A minibinder for a PadR-like transcriptional regulator

Our target is a transcriptional regulator of the PadR-like family, with this sequence: MKRDANPSFLNGVPELLVLQLLKGREMYGYELVQAIKEATGETIVLGEGVVYPVLHMLEREGALKSRRQSVSGRSRIYYSLTPVGERRRRDIQGSWQRTTMAIRNVLEGPRHA

Our starting design is an 85-residue minibinder: QNWTHEQLLEILYDRADGAIEEFPGKVKAEDLKIDVESEKVVYPDDGPGYRYTLHITLTKDGKVYERRTIDSYHDQVSDVVKNGL

In silico complex, binder last:
Amino acid sequence: MKRDANPSFLNGVPELLVLQLLKGREMYGYELVQAIKEATGETIVLGEGVVYPVLHMLEREGALKSRRQSVSGRSRIYYSLTPVGERRRRDIQGSWQRTTMAIRNVLEGPRHA
Amino acid sequence: QNWTHEQLLEILYDRADGAIEEFPGKVKAEDLKIDVESEKVVYPDDGPGYRYTLHITLTKDGKVYERRTIDSYHDQVSDVVKNGL
Repeated sequence: MKRDANPSFLNGVPELLVLQLLKGREMYGYELVQAIKEATGETIVLGEGVVYPVLHMLEREGALKSRRQSVSGRSRIYYSLTPVGERRRRDIQGSWQRTTMAIRNVLEGPRHA
Repeated sequence: QNWTHEQLLEILYDRADGAIEEFPGKVKAEDLKIDVESEKVVYPDDGPGYRYTLHITLTKDGKVYERRTIDSYHDQVSDVVKNGL
């Protein structure tokens, strides 16, 4: 239950996580689904219905490129960052850091005890 | 989410590959045979779509270890994942 109940305020986080996990490597969609679950300690569980549309959108927009590997008569598609994708990753990461600091200040106040 | 036929197949093949990683015997991708059948269907509420039937056979050392059959309707990936055993 808890893994299927991602809050609605996570809009944009799937893109952030996908871009970040592809830093310096290539992965196929199933690997990304599992990597998000593992890297977040299962706090954020994104199914195939969320991760794959993000991959396809990012590829269409030029942020990702894909490579096909033929395996026993079927195709496996690996995704990796383009230079556009790397810039997008850095921009989104910076924006997220600023946003989380602002939210933290509201939740904890300007000074920590 | 409206999936294309190719997008749905990507997910279905990826799920089968992931099942390989769940086997303790280090099953390789070539040990996994996937036969895909597709049928064009018309749904009363949604119009034309596809029904996919995947026959997933895991073989090792020339023997069948596991066989699964998965049906998906309306190109809905979440239903396939839940029914993908």

The site has a helical part, with the target's E48, G49, Y52, P53 and H56, and a part built from strands, with R74, R76, I77 and Y79. The target's Y28 and Y30 lie nearby. The binder lays its first helix across this mix of aromatic and charged groups.

Every structure and binding effect we discuss is computed, and none is measured. Each step makes substitutions in the best design so far, which we call the current lead.

We begin with E10F+D14I+R15M, all in the first helix. E10 rests against the target's Y52 and I77 and hydrogen-bonds to H56 and Y79. D14 touches the target's Y28 and hydrogen-bonds to Y52, while R15 only grazes its Y30 and E48. The predicted effect on binding, judged against the current lead, is a reduction. No reliable pose emerges, but these greasy side chains cannot make the old hydrogen bonds, which is a plausible cost.

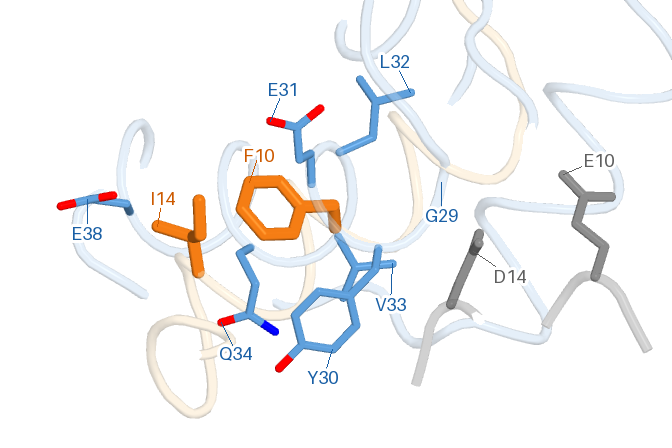
D14I and E10F, with the variant laid onto the earlier design's pose, near target G29, Y30 and E31; old side chains are gray, new ones orange and target residues blue. The close-ups each come from a single predicted structure, whose polar contacts are dashed; the description keeps to bonds found in a majority of the models.

Next is Y13I+D17L, on the same helix. Y13 leans on the target's R74, and D17 forms salt bridges with its R74 and R76. Predicted affinity stays about level with the current lead, which we keep. I13 still meets R74, and L17 lies against the target's V71 and R76. Elsewhere, the binder's D14 pairs with R76, its V36 reaches R74, and its I34 backbone bonds to the target's S72. These gains may offset the lost salt bridges.

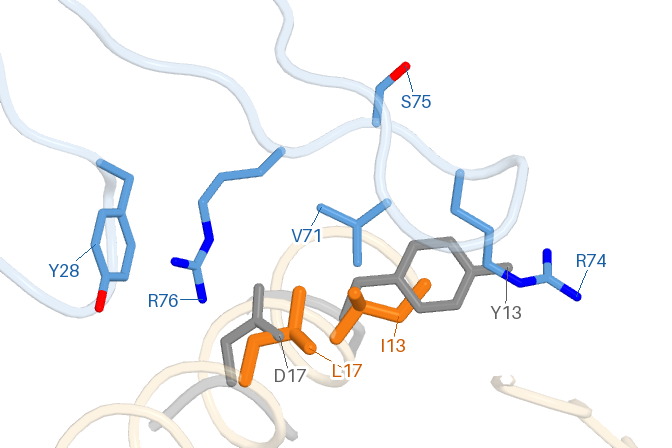
D17L and Y13I beside target V71, R74 and R76.

Now consider W3F, in the binder's opening loop, where tryptophan covers the target's G49, Y52 and P53. Compared with the current lead, it produces roughly equivalent modelled binding and is not adopted. Phenylalanine keeps Y52 and P53, so a smaller ring seems sufficient.

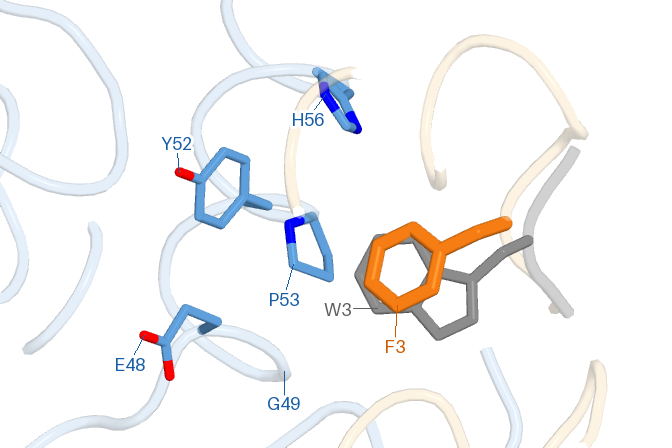
W3F beside target G49, Y52 and P53.

The following step is D14N+E21D+V77T. D14 hydrogen-bonds to the target's Y52 and E21 to its Y28, while V77, in the second helix, has no lasting contact. Against the current lead, predicted binding is weaker, and the binder's placement is uncertain. Removing the charge at 14 or shortening the reach at 21 could be responsible.

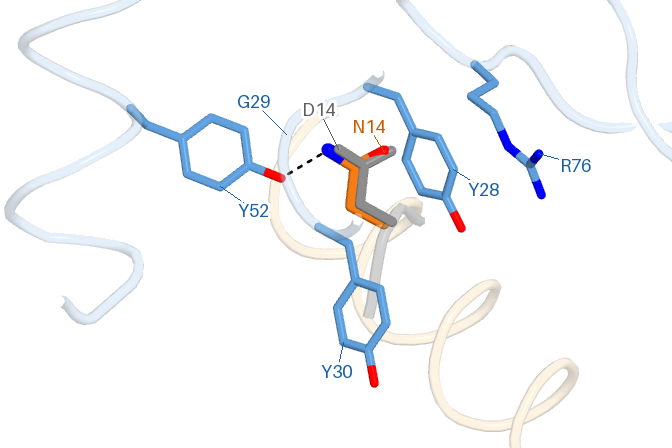
D14N among target Y28, Y52 and R76.

E10W changes only the glutamate that bonds to the target's H56 and Y79. In the modelled complex, this is an affinity-reducing change. We have no trustworthy pose, but a bulky indole probably cannot stand in for a compact carboxylate that accepts hydrogen bonds.

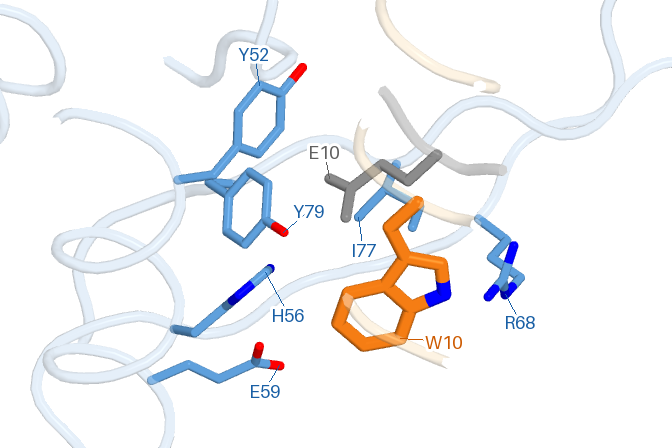
E10W with target Y52, H56, I77 and Y79.

E10I+D14I+E22V replaces the two acids beside the target's Y52, along with a glutamate that brushes its Y30. Introducing them decreases predicted affinity and leaves the pose unresolved. Lost hydrogen bonds are again a reasonable suspect, and these beta-branched residues also tend to suit helices poorly.

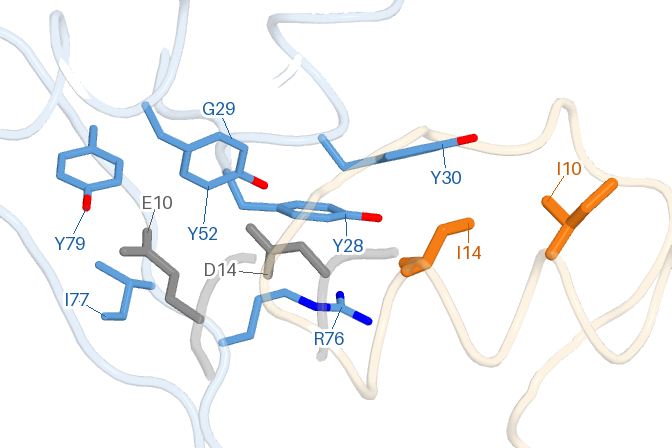
D14I and E10I, with the variant laid onto the earlier design's pose, near target Y28, Y52 and Y79.

With E10F+Y13D+V81H, we alter the partner of the target's H56 and Y79, the tyrosine on its R74, and a second-helix valine with no steady contact. The computed effect relative to the current lead is reduced binding. No dependable pose results. Losing E10 may contribute, though we cannot separate the three substitutions.

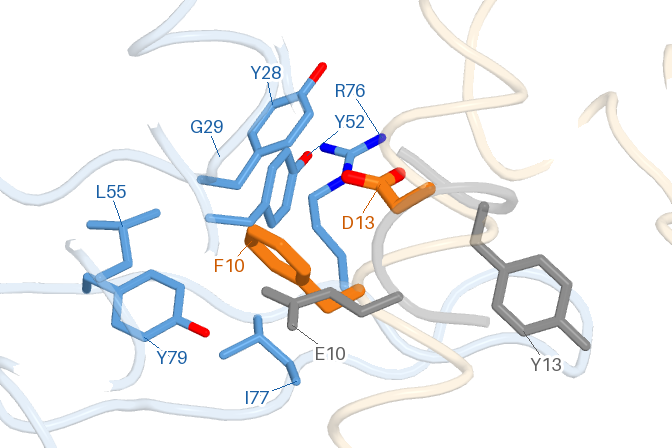
E10F and Y13D, with the variant laid onto the earlier design's pose, near target Y52, R76 and I77.

E10A+E21D shortens two side chains, the first bonded to the target's H56 and Y79 and the second to its Y28. Expected affinity is diminished versus the current lead, with no clear placement. Alanine is unlikely to crowd anything, so missing polar contacts are a likelier explanation than bulk.

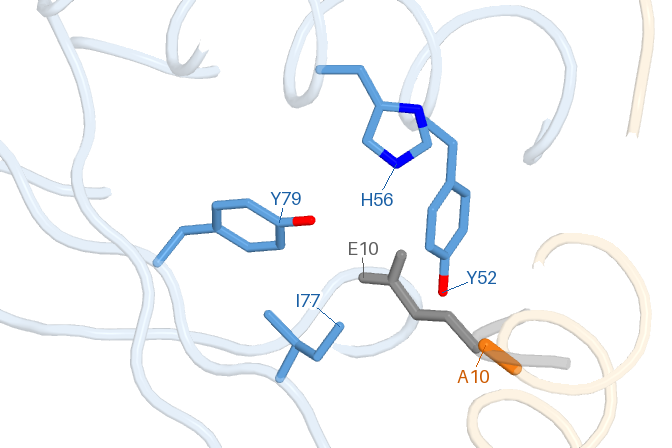
E10A facing target Y52, H56, I77 and Y79.

G62A takes us to the binder's third strand, at a glycine with no regular target partner. Compared with the current lead, it produces tighter predicted binding, and we carry it forward. A62 makes no steady contact either, though the binder's D14 now touches the target's Y30. Alanine may restrain the backbone, helping indirectly.

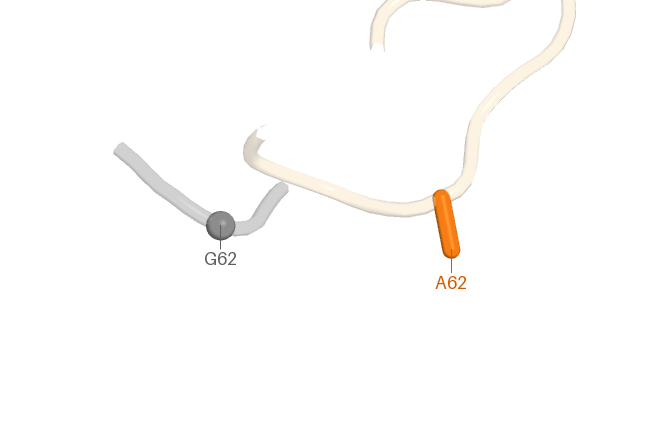
G62A, with the old binder laid onto the new pose and no target residue close enough to draw.

Then comes T59G+V64E+H74A, in a loop, the third strand and the second helix respectively. None of the old residues holds a contact with the target. Against the current lead, predicted binding is far stronger, and all three substitutions are kept.

A74 now sits against the target's E48. The binder's D71 meets the target's G47 and bonds to the backbone of G49, despite the like charge of E48 nearby. Some contacts go: binder Q7's hydrogen bond to target H56, binder D14's contact with target Y30, and binder R68's salt bridge to target E48. Perhaps the small alanine lets the second helix settle closer, but no variant isolates it.

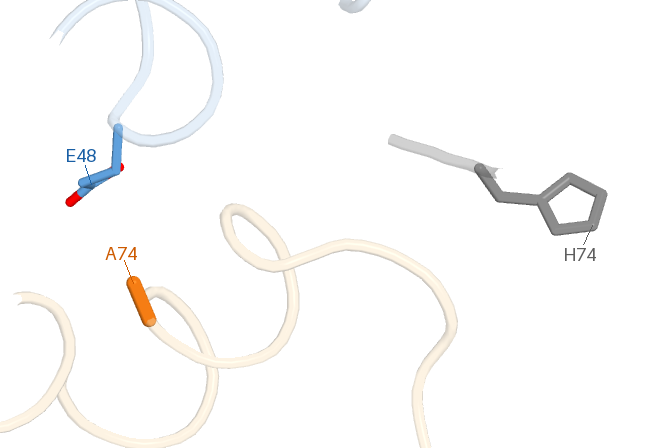
H74A beside target E48, with the old binder laid onto the new pose.

Back on the first helix, we have I11T+D17L+E21Q. I11 nestles against the target's E48 and Y52, D17 pairs with its R76, and E21 now only skims its Y28 and R76. The variant is computed to be a strongly affinity-reducing change, with no settled pose. D17L was tolerated alongside Y13I in an earlier lead, so suspicion falls tentatively on the smaller, more polar residue at 11.

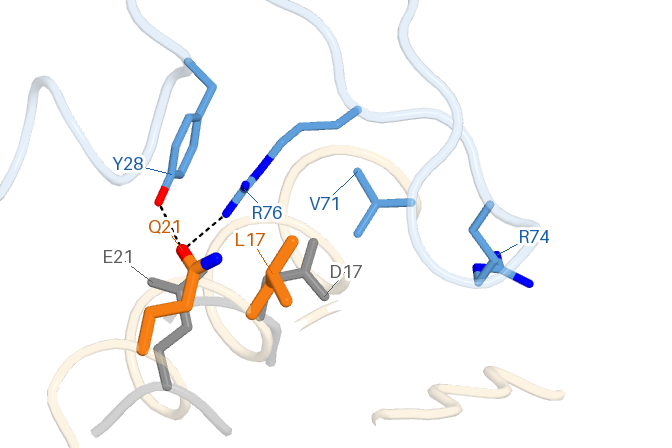
D17L and E21Q near target Y28, R74 and R76.

In Q7H+D14L+E21F, the outgoing glutamine touches the target's H56, the aspartate bonds to its Y52, and the glutamate lies at the edge of its Y28 and R76. Introducing these greatly decreases predicted affinity. The binder cannot be placed reliably, but the result fits a preference for aspartate at 14, since leucine has no polar group to offer Y52.

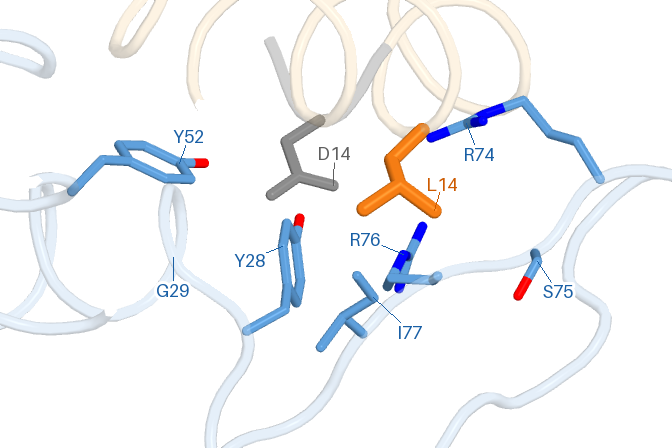
D14L, with the variant laid onto the earlier design's pose, near target Y28, G29 and Y52.

E10A+I70V trims the glutamate that engages the target's Y52, H56, I77 and Y79, and a second-helix isoleucine that grazes its G49. The predicted effect, judged against the current lead, is a large reduction. A10 holds no steady contact, and V70 only brushes the target's E48. The binder's Q1 and Q7 also let go of target P53 and H56, suggesting that E10 helps seat this end of the binder.

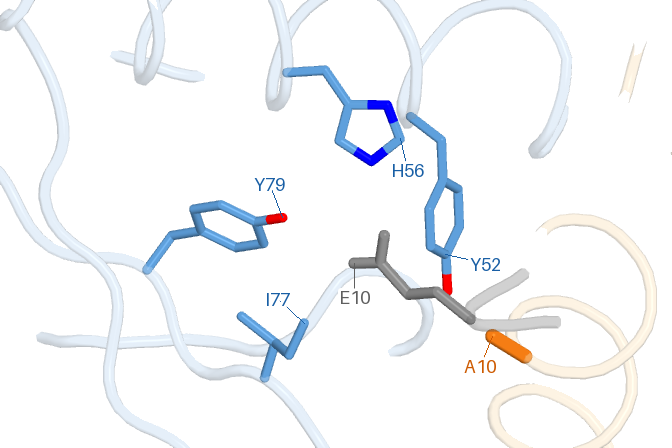
E10A alongside target Y52, H56, I77 and Y79.

W3Y+R15M+D71A spans three parts of the binder. W3 covers the target's G49, Y52 and P53. In the current lead, R15 hydrogen-bonds to the target's Y30 and forms a salt bridge with its E48, while D71 bonds to the backbone of its G49. Modelled affinity is sharply diminished versus the current lead, and no convincing pose is found. Methionine and alanine cannot supply those polar links, which may account for the drop.

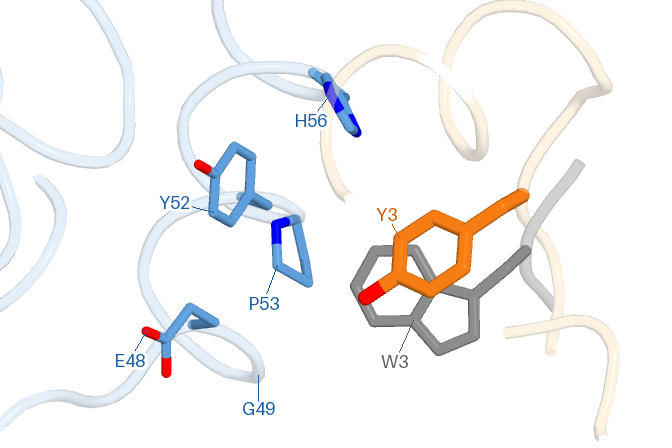
W3Y beside target G49, Y52 and P53.

S78T adds a methyl group to a second-helix serine that has no lasting target contact. Compared with the current lead, it produces far looser predicted binding. Threonine gains no partner, and the contacts do not explain the result. Its branching might disturb the helix.

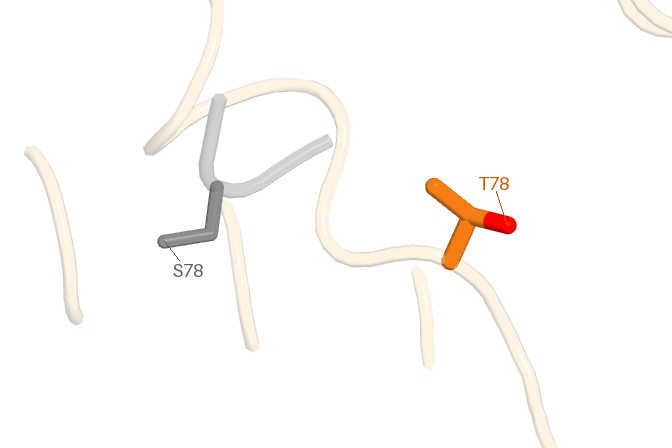
S78T, with the old binder laid onto the new pose and no target residue near enough to draw.

Y13F+R15T changes the tyrosine lying on the target's R74 and the arginine that links its Y30 and E48. Against the current lead, computed binding is much weaker. F13 keeps R74 and adds the target's S75, but T15 hardly reaches Y30, and the binder's D71 loses target G47 and G49. Binder Q7 and E21 regain hydrogen bonds to target H56 and Y28. Since the ring at 13 keeps its contact, losing the long, positive arginine seems the likelier cause.

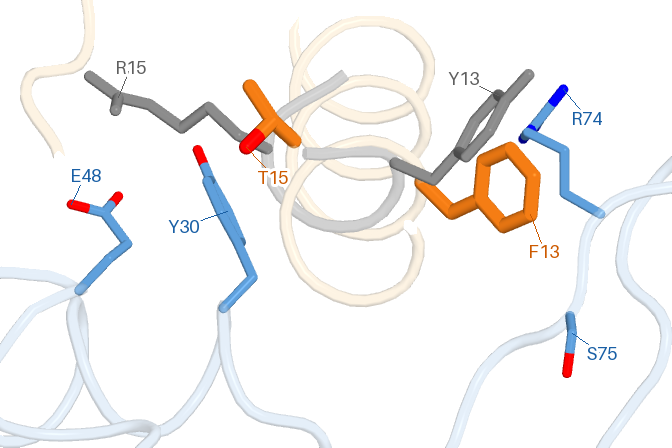
R15T and Y13F near target Y30, E48, R74 and S75.

E10Q+K28N turns the acid bonded to the target's H56 and Y79 into an amide, and replaces a loop lysine with no regular partner. In the modelled complex, this change greatly reduces affinity. Q10 keeps both hydrogen bonds and N28 finds no partner, while binder R15 slips from target Y30 and binder D71 from target G47. So hydrogen bonds at 10 may not be enough without the negative charge, although K28N could also be at fault.

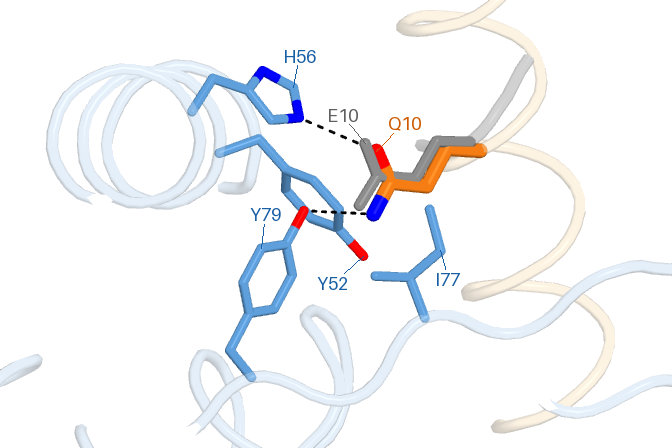
E10Q among target Y52, H56, I77 and Y79.

W3Y+E10R+S72E alters the ring over the target's G49, Y52 and P53, the glutamate at its H56 and Y79, and a second-helix serine with no steady contact. Introducing them sharply decreases predicted affinity. Y3 touches P53 and bonds to the G49 backbone, and E72 remains unpartnered. R10 keeps the target's I77 but loses both hydrogen bonds and comes close to the target's R68, where repulsion is a likely cost. The binder's R15 also loses its bond to target Y30.

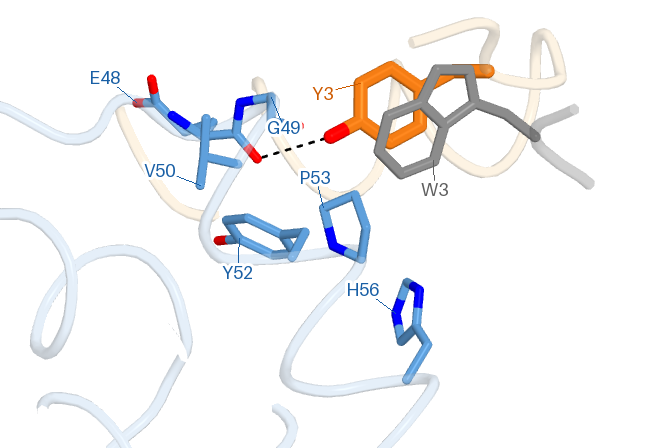
W3Y near target G49, Y52, P53 and H56.

K60D+Y73A reverses a charge in a loop and removes a ring from the second helix. Neither old residue has a lasting target contact. The predicted effect on binding, judged against the current lead, is an improvement, and we keep both. Neither new residue holds a contact either. Elsewhere, binder W3 and Q7 engage target H56, and the binder's L32 backbone bonds to target R74, while binder Q1 leaves target P53. The benefit is probably indirect, through the binder's fold or seating, and we cannot assign it to either substitution.

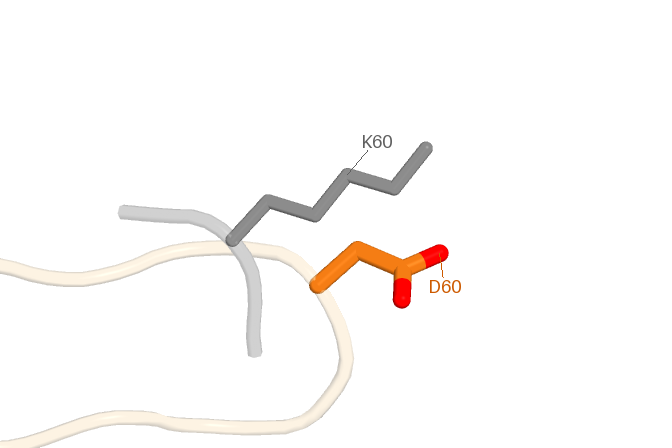
K60D, with no target residue close enough to draw.

That gives us the best design overall, predicted to bind far more strongly than the start. It carries T59G+K60D+G62A+V64E+Y73A+H74A, and its sequence is: QNWTHEQLLEILYDRADGAIEEFPGKVKAEDLKIDVESEKVVYPDDGPGYRYTLHITLGDDAKEYERRTIDSAADQVSDVVKNGL

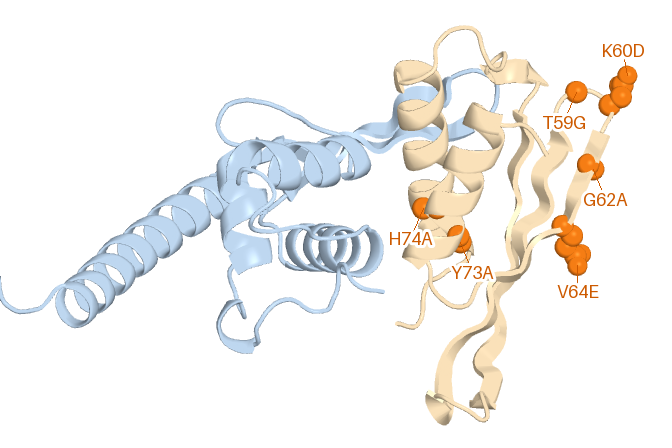
The whole final complex, with the target in pale blue, the binder in pale orange and side chains that differ from the start as orange spheres.

So what does this target want from a binder? In the final, confidently modelled interface, the binder's first helix makes most of the contacts. The predictions favor glutamate at 10, bonded to target H56 and Y79, and aspartate at 14, bonded to target Y52 and the G29 backbone. They also favor keeping a hydrophobic isoleucine at 11 against target E48 and Y52, arginine at 15 for target Y30 and E48, and glutamine at 7 for target H56, though of these positions only 10 is ever changed alone.

There seems to be more freedom at the edges. In the starting design, position 3 accepts tryptophan or phenylalanine over target Y52 and P53. Positions 13 and 17 can meet target R74 and R76 with either tyrosine and aspartate or isoleucine and leucine.

On the second helix, the favored design has a small alanine at 74 beside target E48 and aspartates at 71 and 75 paired with target R3, with D71 also bonding to the target's backbone at E48 and G49.

The predictions argue against trading the acids at 10 and 14 for greasy or neutral side chains, putting a positive charge at 10, removing the arginine at 15, or placing threonine at 78. They favor preserving the central polar network and adjusting the scaffold around it, since every substitution we keep replaces a residue that had no steady contact with the target.